A binder for this site on the bacterial ribonuclease VapC has to reconcile two kinds of chemistry. Nonpolar side chains on the target's helices lie close to arginines, acidic residues and amides, so covering the former risks stripping water from the latter without supplying new partners. The binder here is a nanobody of 118 residues.

Target sequence: MRFIDTNVLLYAISRDRHEREKGRRANEILADRDLAVSVQVLQEFYVQATRSSRPDPISHEQAVGLVESFMRFPVAPITAELMLAAFATGRRFRVSYWDAAILEAARSLGCDVVLSEDLSTDENYAGVRVVNPFAAKE

Starting nanobody: QWQLVESGGGLVQAGGSLRLSCTASGFDDDIYIMGWYRQTAGNEREWVAFIFMIAPAAYADSVKGRFTISRDNAKNTVYLQMNSLKPEDTAVYYCAADDWDDIDVIHWGQGTPVTVSS

Modelled complex:
């Protein structure tokens, strides 16, 4: 099961011509059923997709509809236990809290891979590997 | 040049069903976001549903559970299956496509009228 970071969801709805290939790749990934997300990822998606400064914002109703569709995947909740685990992971691997929270959400669901453009690729975070799905050889 | 042609509208009694279709031609991009909007007289168009080329569909709250968007890539056609129709679903239904070339432009069909009688 592969955990999906927010940027993959945003590429899937991007109308930017310069992101066309990443958009196509993100749509291919989202056709797979063996995926997972977290409440944090869905919250970040909603905020970024509806932001008025985004070149191609979608409406509140459209964004909520997409979030509900993404909830067909297993969704890691935001809990005090997850937060405490993220504090420890952030310190251990010297990553930001928000990155550590993504890694711990993936771990909590039994994911061994996180698909993300923003985290360092090929890093192993205690059994969770980060893969950039938009790299040329992927 | 792309073209969107809707069909399948008409008159139906409340509780009935209709299937709208929209055939797209003149496009060759790998990814389209296509959708349906509807408009009543004196009001702005309202979003009904959209579908990505490969991935999920999303629906307006007013139609969830009753309407289903789908597509047939071999025919370049998207469908809106409308079940359990209500008088408030009466509108002109427009097929829409987002083009990757111009972020501010939605491409529209000519519209197909749907009337739901009580």
């Amino acid at each position: 099961m592969r955990f999906i970071d927010t940027n993959v969801l945003l590429y899937a709805i991007s109308r930017d011509r310069h992101e066309r290939e990443k958009g196509r790749r993100a749509n291919e990934i989202l056709a797979d059923r063996d995926l997972a997300v977290s409440v944090q990822v869905l919250q970040e998606f909603y905020v970024q997709a509806t932001r008025s400064s985004r070149p191609d914002p979608i409406s509140h109703e459209q964004a909520v509809g997409l979030v509900e569709s993404f909830m067909r995947f297993p969704v890691a909740p935001i809990t005090a236990e997850l937060m405490l685990a993220a504090f420890a992971t952030g310190r251990r691997f010297r990553v930001s809290y928000w990155d550590a929270a993504i890694l711990e959400a993936a771990r909590s669901l039994g994911c061994d891979v996180v698909l993300s453009e923003d985290l360092s690729t090929d890093e192993n975070y205690a059994g969770v590997r980060v893969v950039n799905p938009f790299a040329a050889k992927e | 040049q792309w073209q969107l042609v809707e069909s399948g509208g008409g008159l139906v009694q409340a509780g009935g069903s209709l299937r709208l279709s929209c055939t797209a031609s003149g496009f060759d991009d790998d990814i389209y976001i296509m959708g349906w909007y509807r408009q009543t007289a004196g009001n702005e168009r309202e979003w009904v549903a959209f579908i990505f080329m490969i991935a999920p569909a999303a629906y307006a709250d007013s139609v969830k559970g009753r309407f289903t968007i789908s597509r047939d890539n071999a025919k370049n056609t998207v469908y809106l299956q409308m079940n359990s129709l209500k008088p408030e679903d009466t509108a002109v239904y427009y097929c829409a496509a987002d083009d990757w070339d111009d972020i501010d432009v939605i491409h529209w069909g000519q519209g197909t009228p749907v009337t739901v009688s009580s």

All structures and binding effects described here are predicted by computation, and none has been measured in a laboratory. Residues are numbered sequentially along each chain, without an antibody numbering scheme. Each variant is compared with the template, the best design up to that point.

The variant D98->H alters a residue of the binder's CDR3 that lies against target R15 and forms a salt bridge with it. Predicted affinity is about the same, and the starting design remains the template. Histidine still touches R15, though the salt bridge is gone, as is a hydrogen bond from binder Y37 to target Q62. The ion pair may do little more than repay the cost of desolvating its charges.

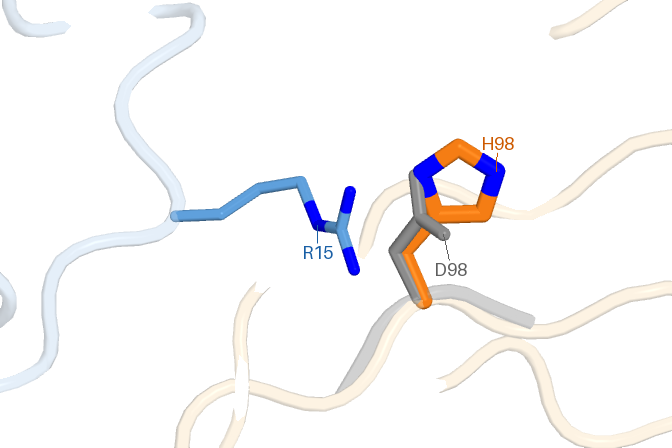
D98->H beside target R15, with the old side chain in gray, the new one in orange and the target's residues in blue. Only one of the repeated predictions is pictured each time, with dashes for its possible hydrogen bonds; the discussion ignores those that don't recur across predictions.

In CDR2, M53->L replaces a methionine that only grazes target N27. Predicted affinity rises, and this variant becomes the template. Leucine rests against target R24, and the neighboring binder residue I54 gains a backbone hydrogen bond to N27. The branched, less flexible side chain probably helps settle the loop along the target helix.

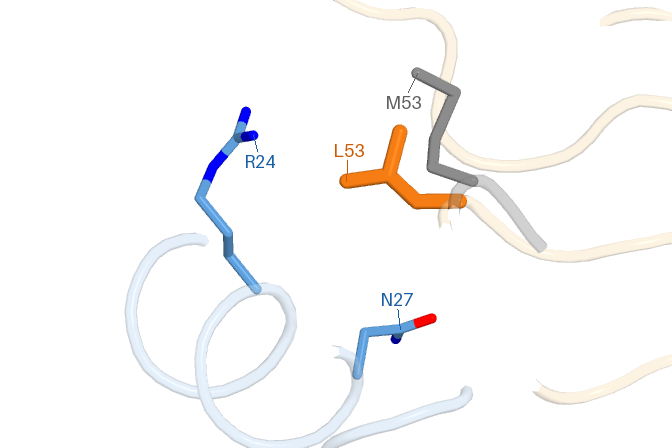
M53->L with target R24 and N27.

I54->H changes that neighbor, which adds contact with target N27 and E28 to its backbone hydrogen bond. Predicted affinity falls sharply, so isoleucine stays. The complex cannot be modelled reliably, which leaves the new contacts unknown. One possibility is that a flat, polar ring fits poorly where an aliphatic group meets the helix.

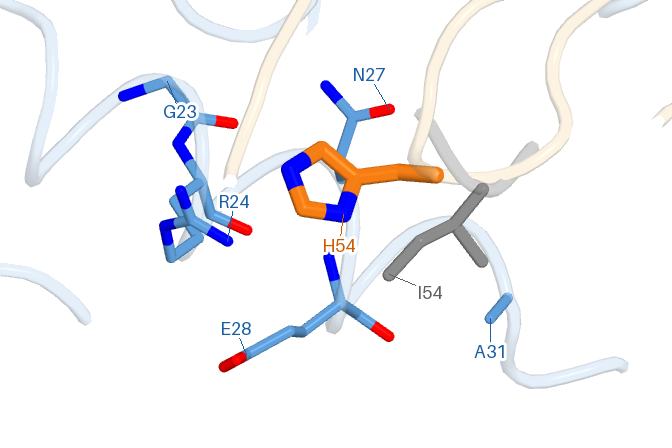
I54->H laid onto the template's pose, with target R24, N27, E28 and A31.

The variant I33->Q + W100->Y alters two binder loops. In CDR1, I33 touches target R15, while in CDR3, W100 leans on target R20. The pair raises predicted affinity and is carried forward. Glutamine scarcely reaches R15, but tyrosine lies along target R15, D16, R17 and R20. Elsewhere, binder Y32 gains a hydrogen bond to the backbone of target Y11 and contact with target I13, and binder A55 gains a backbone hydrogen bond to target N27. The smaller ring may suit the target's charged loop, although this comparison cannot assign the gain to either substitution.

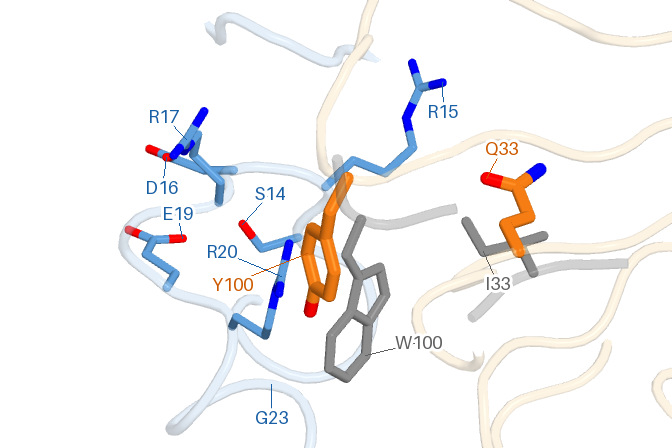
I33->Q + W100->Y with target R15, D16, R17 and R20.

Y32->A removes a well-connected binder side chain. The tyrosine touches target A12, I13, S14 and G23, and forms hydrogen bonds to target N27 and the backbone of Y11 and A12. Predicted affinity rises, and alanine enters the template. It sits against target R15, while binder D29 gains contact with target R20 and binder I103 exchanges a backbone hydrogen bond to R15 for contact with target D16. The contacts do not readily explain the gain. Accommodating the ring and desolvating its hydroxyl may cost more than their interactions return.

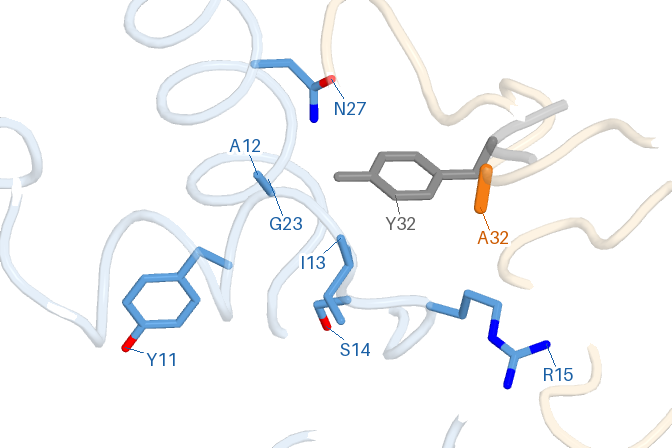
Y32->A with target Y11 through R15, G23 and N27.

F52->K puts a positive charge in CDR2, where the binder's phenylalanine rests on target I13. The result is a steep fall in predicted affinity, and the template is unchanged. Lysine still touches I13 and forms a hydrogen bond to its backbone, and binder P56 gains contact with target L66 and F70. However, binder I54 loses its hold on target N27, and binder A32 leaves target R15. A hydrogen bond is probably poor compensation for placing a charge beside nonpolar surface and disturbing the loop.

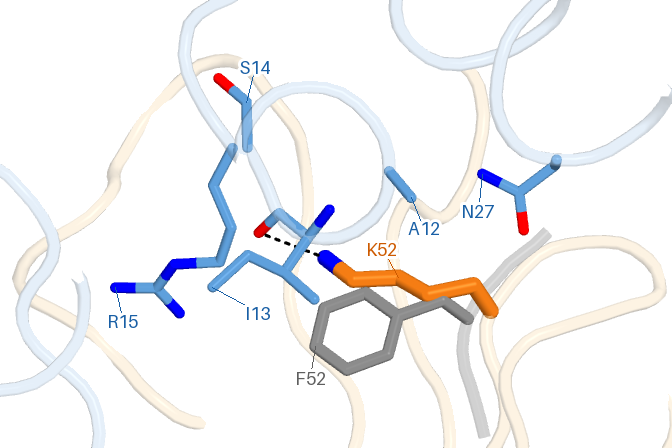
F52->K with target A12 through R15 and N27.

With D101->I, the binder gives up an aspartate that forms a salt bridge with target R17. Predicted affinity hardly moves, and the template keeps aspartate. Isoleucine finds no lasting contact with the target. As at binder position 98, a salt bridge appears dispensable, perhaps because water serves the separated charges nearly as well.

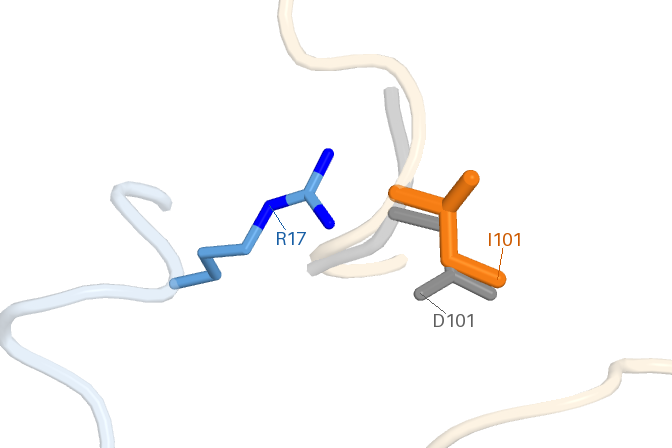
D101->I with target R17.

F52->V + P56->S changes two CDR2 residues that both lie against target I13. Predicted affinity falls a long way, and neither substitution is kept. Valine maintains contact with I13, whereas serine only skims target N27, L30, L66, S69 and F70. Binder I54 again parts from N27 and binder A32 from target R15, despite new hydrogen bonds from binder Q33 and I103. The cause could be reduced nonpolar bulk at position 52, the loss of proline's backbone restraint, or both.

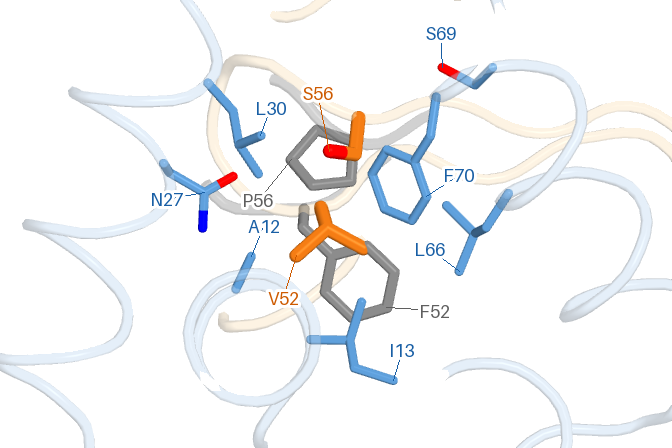
F52->V + P56->S with target I13, N27, L30, L66, S69 and F70.

Q33->L returns to CDR1, replacing a glutamine that now forms a hydrogen bond with target R15. Here predicted affinity rises, making the leucine variant the template. Leucine lies against R15, and the interface adjusts elsewhere: binder F52 reaches target L66, binder P56 reaches target F70, and binder Y37 forms a hydrogen bond to target Q62, while binder D29 loses its packing against target R20. Arginine offers methylene groups and a flat face as well as a charge, and covering these may be worth more than an exposed hydrogen bond.

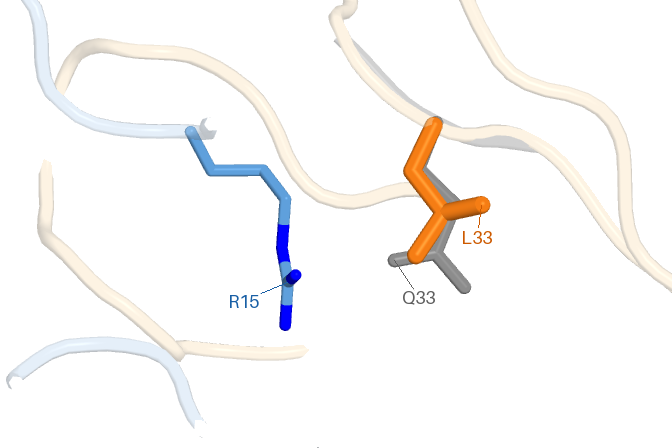
Q33->L with target R15.

A58->Y introduces an aromatic ring where the binder's alanine meets target G65 and L66. Predicted affinity falls heavily, and alanine is retained. No dependable bound arrangement emerges for the variant. Because glycine lets a partner come very near the helix backbone, the likely explanation is that a methyl group fits here and a tyrosine has too little room.

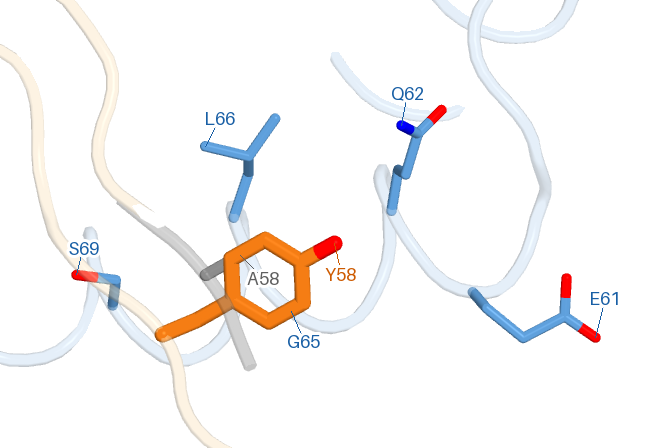
A58->Y with target E61, Q62, G65, L66 and S69.

F52->N substitutes a small amide for the binder ring that, in the current template, touches target I13, R15 and L66. There is a large fall in predicted affinity, so phenylalanine remains. The modelled complex is too uncertain for its contacts to be read. Together with the lysine variant and the pair containing valine, the result suggests that this position needs a large nonpolar surface.

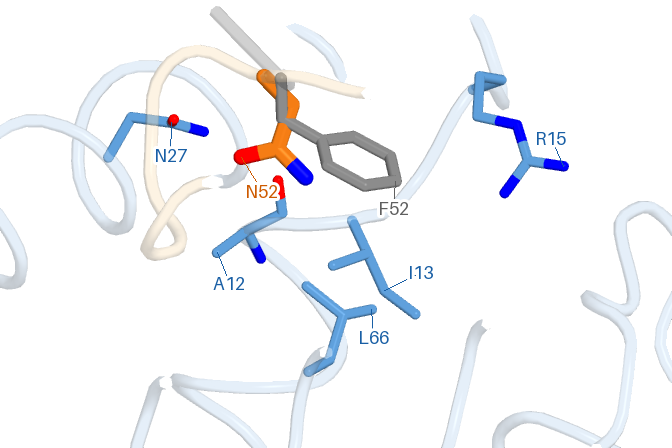
F52->N laid onto the template's pose, with target A12, I13, R15, N27 and L66.

In Y100->Q, the binder loses the ring that runs along target R15, D16, R17 and R20. Predicted affinity is essentially level, and tyrosine stays in the template. The glutamine residue makes a backbone hydrogen bond to R20, and binder I103 makes one to R15. Binder Y37 and F52 lose their contacts with target Q62 and L66, respectively, but binder D61 is no longer near the like charge of target E68. These changes may offset each other, and an aromatic ring seems not to be required at position 100.

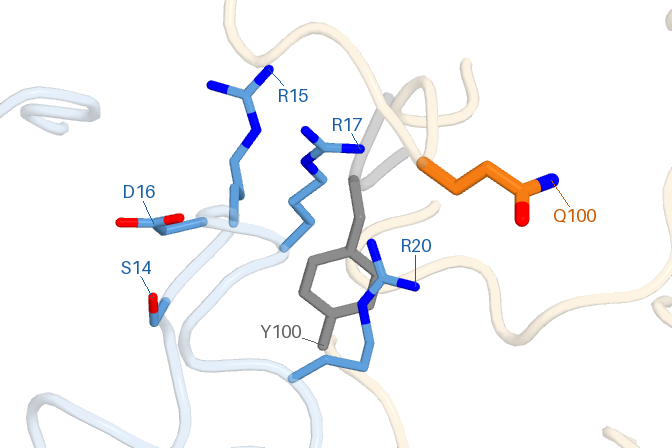
Y100->Q with target S14 through R17 and R20.

I54->S places a short hydroxyl side chain where the binder's isoleucine covers target N27 and E28. This lowers predicted affinity, and the substitution is set aside. Serine preserves the backbone hydrogen bond to N27 and adds a bond to that residue's backbone, but the packing disappears. Also lost are the links from binder A55 to target N27, binder Y37 to target Q62, and binder D101 to target R17. Isoleucine may help by shielding the nearby backbone hydrogen bonds from water.

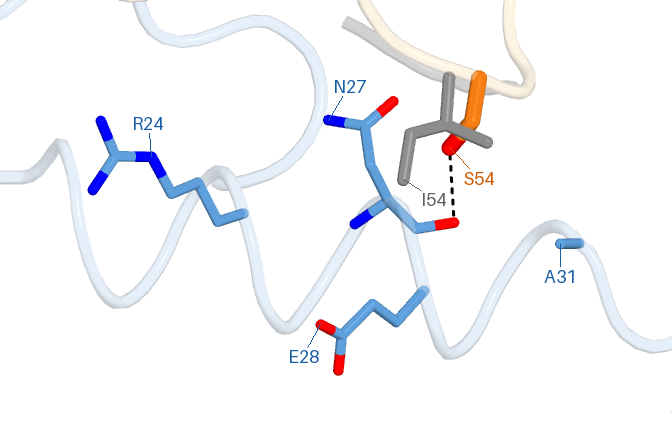
I54->S with target R24, N27, E28 and A31.

L53->G removes the side chain from a binder residue that rests on target R24 and N27 and makes a backbone hydrogen bond to the latter. Predicted affinity falls far below that of the template, which keeps leucine. Glycine makes only glancing contact with N27, and binder I54 no longer packs against it. Binder F52 and Y37 also lose touch with target L66 and Q62. The order of leucine over methionine, and leucine well over glycine, fits a need for both nonpolar contact and limited flexibility.

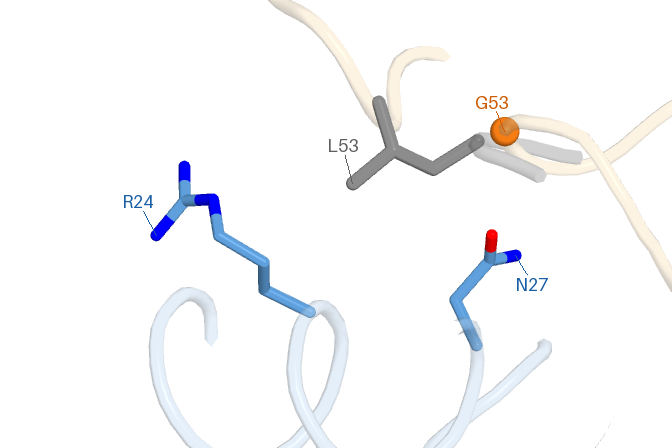
L53->G with target R24 and N27.

I54->T + A57->T brings two threonines into CDR2. Binder I54 lies on target N27 and E28, and binder A57 makes a backbone hydrogen bond to target S69. Predicted affinity falls, and the template stands. T54 touches N27 and forms additional hydrogen bonds with it, but loses E28. T57 loses the bond to S69 and only brushes the helix there. The links from binder A55, Y37 and D101 disappear, as they do with I54->S. That resemblance points to polarity at position 54, though A57->T may share the responsibility.

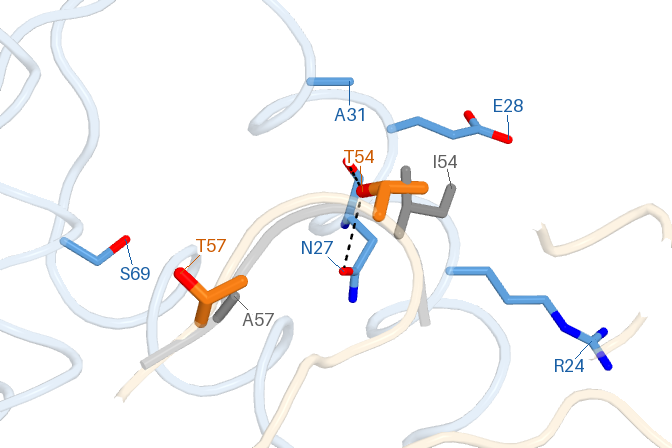
I54->T + A57->T with target R24, N27, E28, A31 and S69.

P56->R exchanges the binder proline that sits against target I13 and F70 for a long, charged side chain. Predicted affinity falls steeply, and proline is kept. The variant has no trustworthy placement on the target. Arginine plausibly suits this nonpolar patch poorly, and removing proline may also loosen the loop, as it may in the earlier pair containing P56->S.

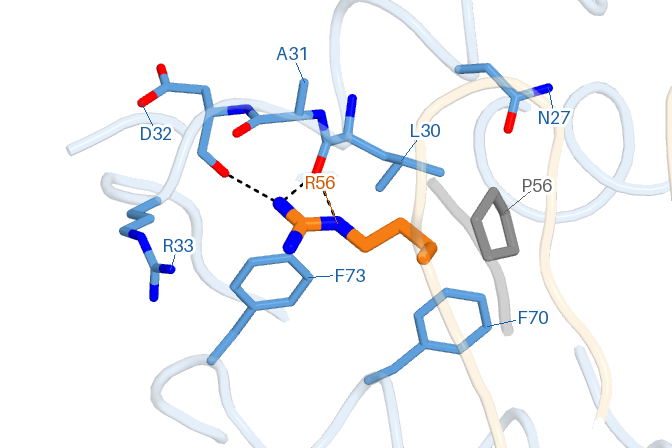
P56->R with target N27, L30 through R33, F70 and F73.

I103->F enlarges a CDR3 side chain that touches target D16 and P55. Predicted affinity shows no appreciable change, so isoleucine remains. Phenylalanine keeps those contacts and extends to target R15 and D56, while binder Y100 loses contact with D16. Wider coverage of these largely polar loops appears to bring little net benefit.

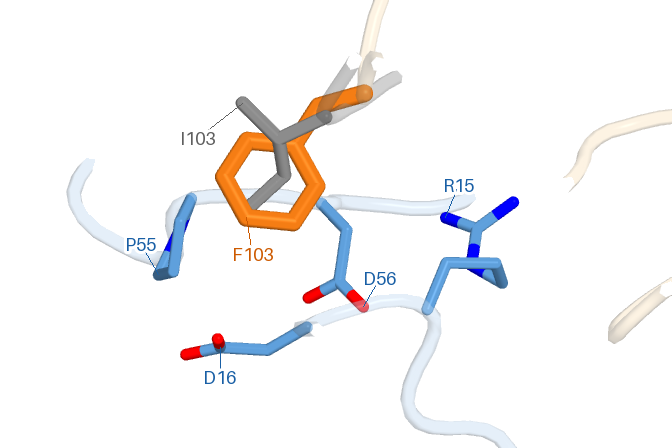
I103->F with target R15, D16, P55 and D56.

The best design overall is the template established by Q33->L. Relative to the start it carries Y32->A + I33->L + M53->L + W100->Y. Its predicted affinity is far higher, and its interface is modelled with confidence.

Final nanobody: QWQLVESGGGLVQAGGSLRLSCTASGFDDDIALMGWYRQTAGNEREWVAFIFLIAPAAYADSVKGRFTISRDNAKNTVYLQMNSLKPEDTAVYYCAADDYDDIDVIHWGQGTPVTVSS

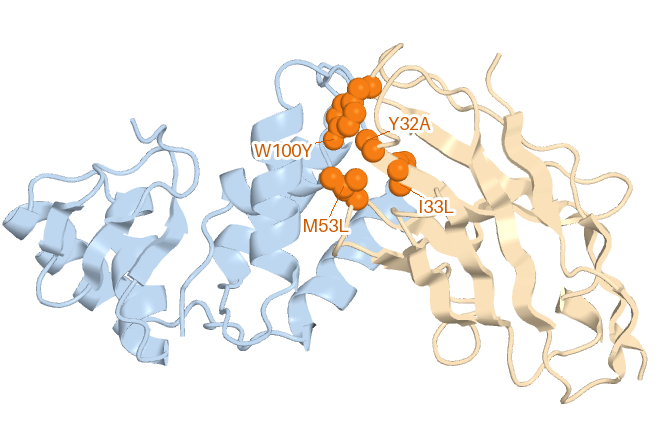
The whole final complex, with the target in pale blue, the binder in pale orange and the side chains that differ from the start as orange spheres.

The predictions favor a binder whose interface is carried by a nonpolar, well-restrained CDR2. They prefer phenylalanine at binder position 52 and proline at 56 against the patch formed by target I13, L66 and F70. Branched aliphatic side chains suit positions 53 and 54, where they cover target R24, N27 and E28 while the loop's backbone forms hydrogen bonds with N27. Position 58 is best kept small opposite target G65. In CDR1, alanine at 32 and leucine at 33 are favored against target R15. The binder's framework residues Y37, W47 and F50 also meet the target, around Q62, but no variant tests them.

CDR3 is more tolerant, since single substitutions at binder positions 98, 100, 101 and 103 leave predicted affinity about level even when a salt bridge is lost. What the predictions disfavor is a charged or small polar residue at 52, glycine at 53, a polar side chain at 54, arginine in place of proline at 56, and a bulky ring at 58. In CDR2, they give no support to trading close nonpolar fit for an extra hydrogen bond.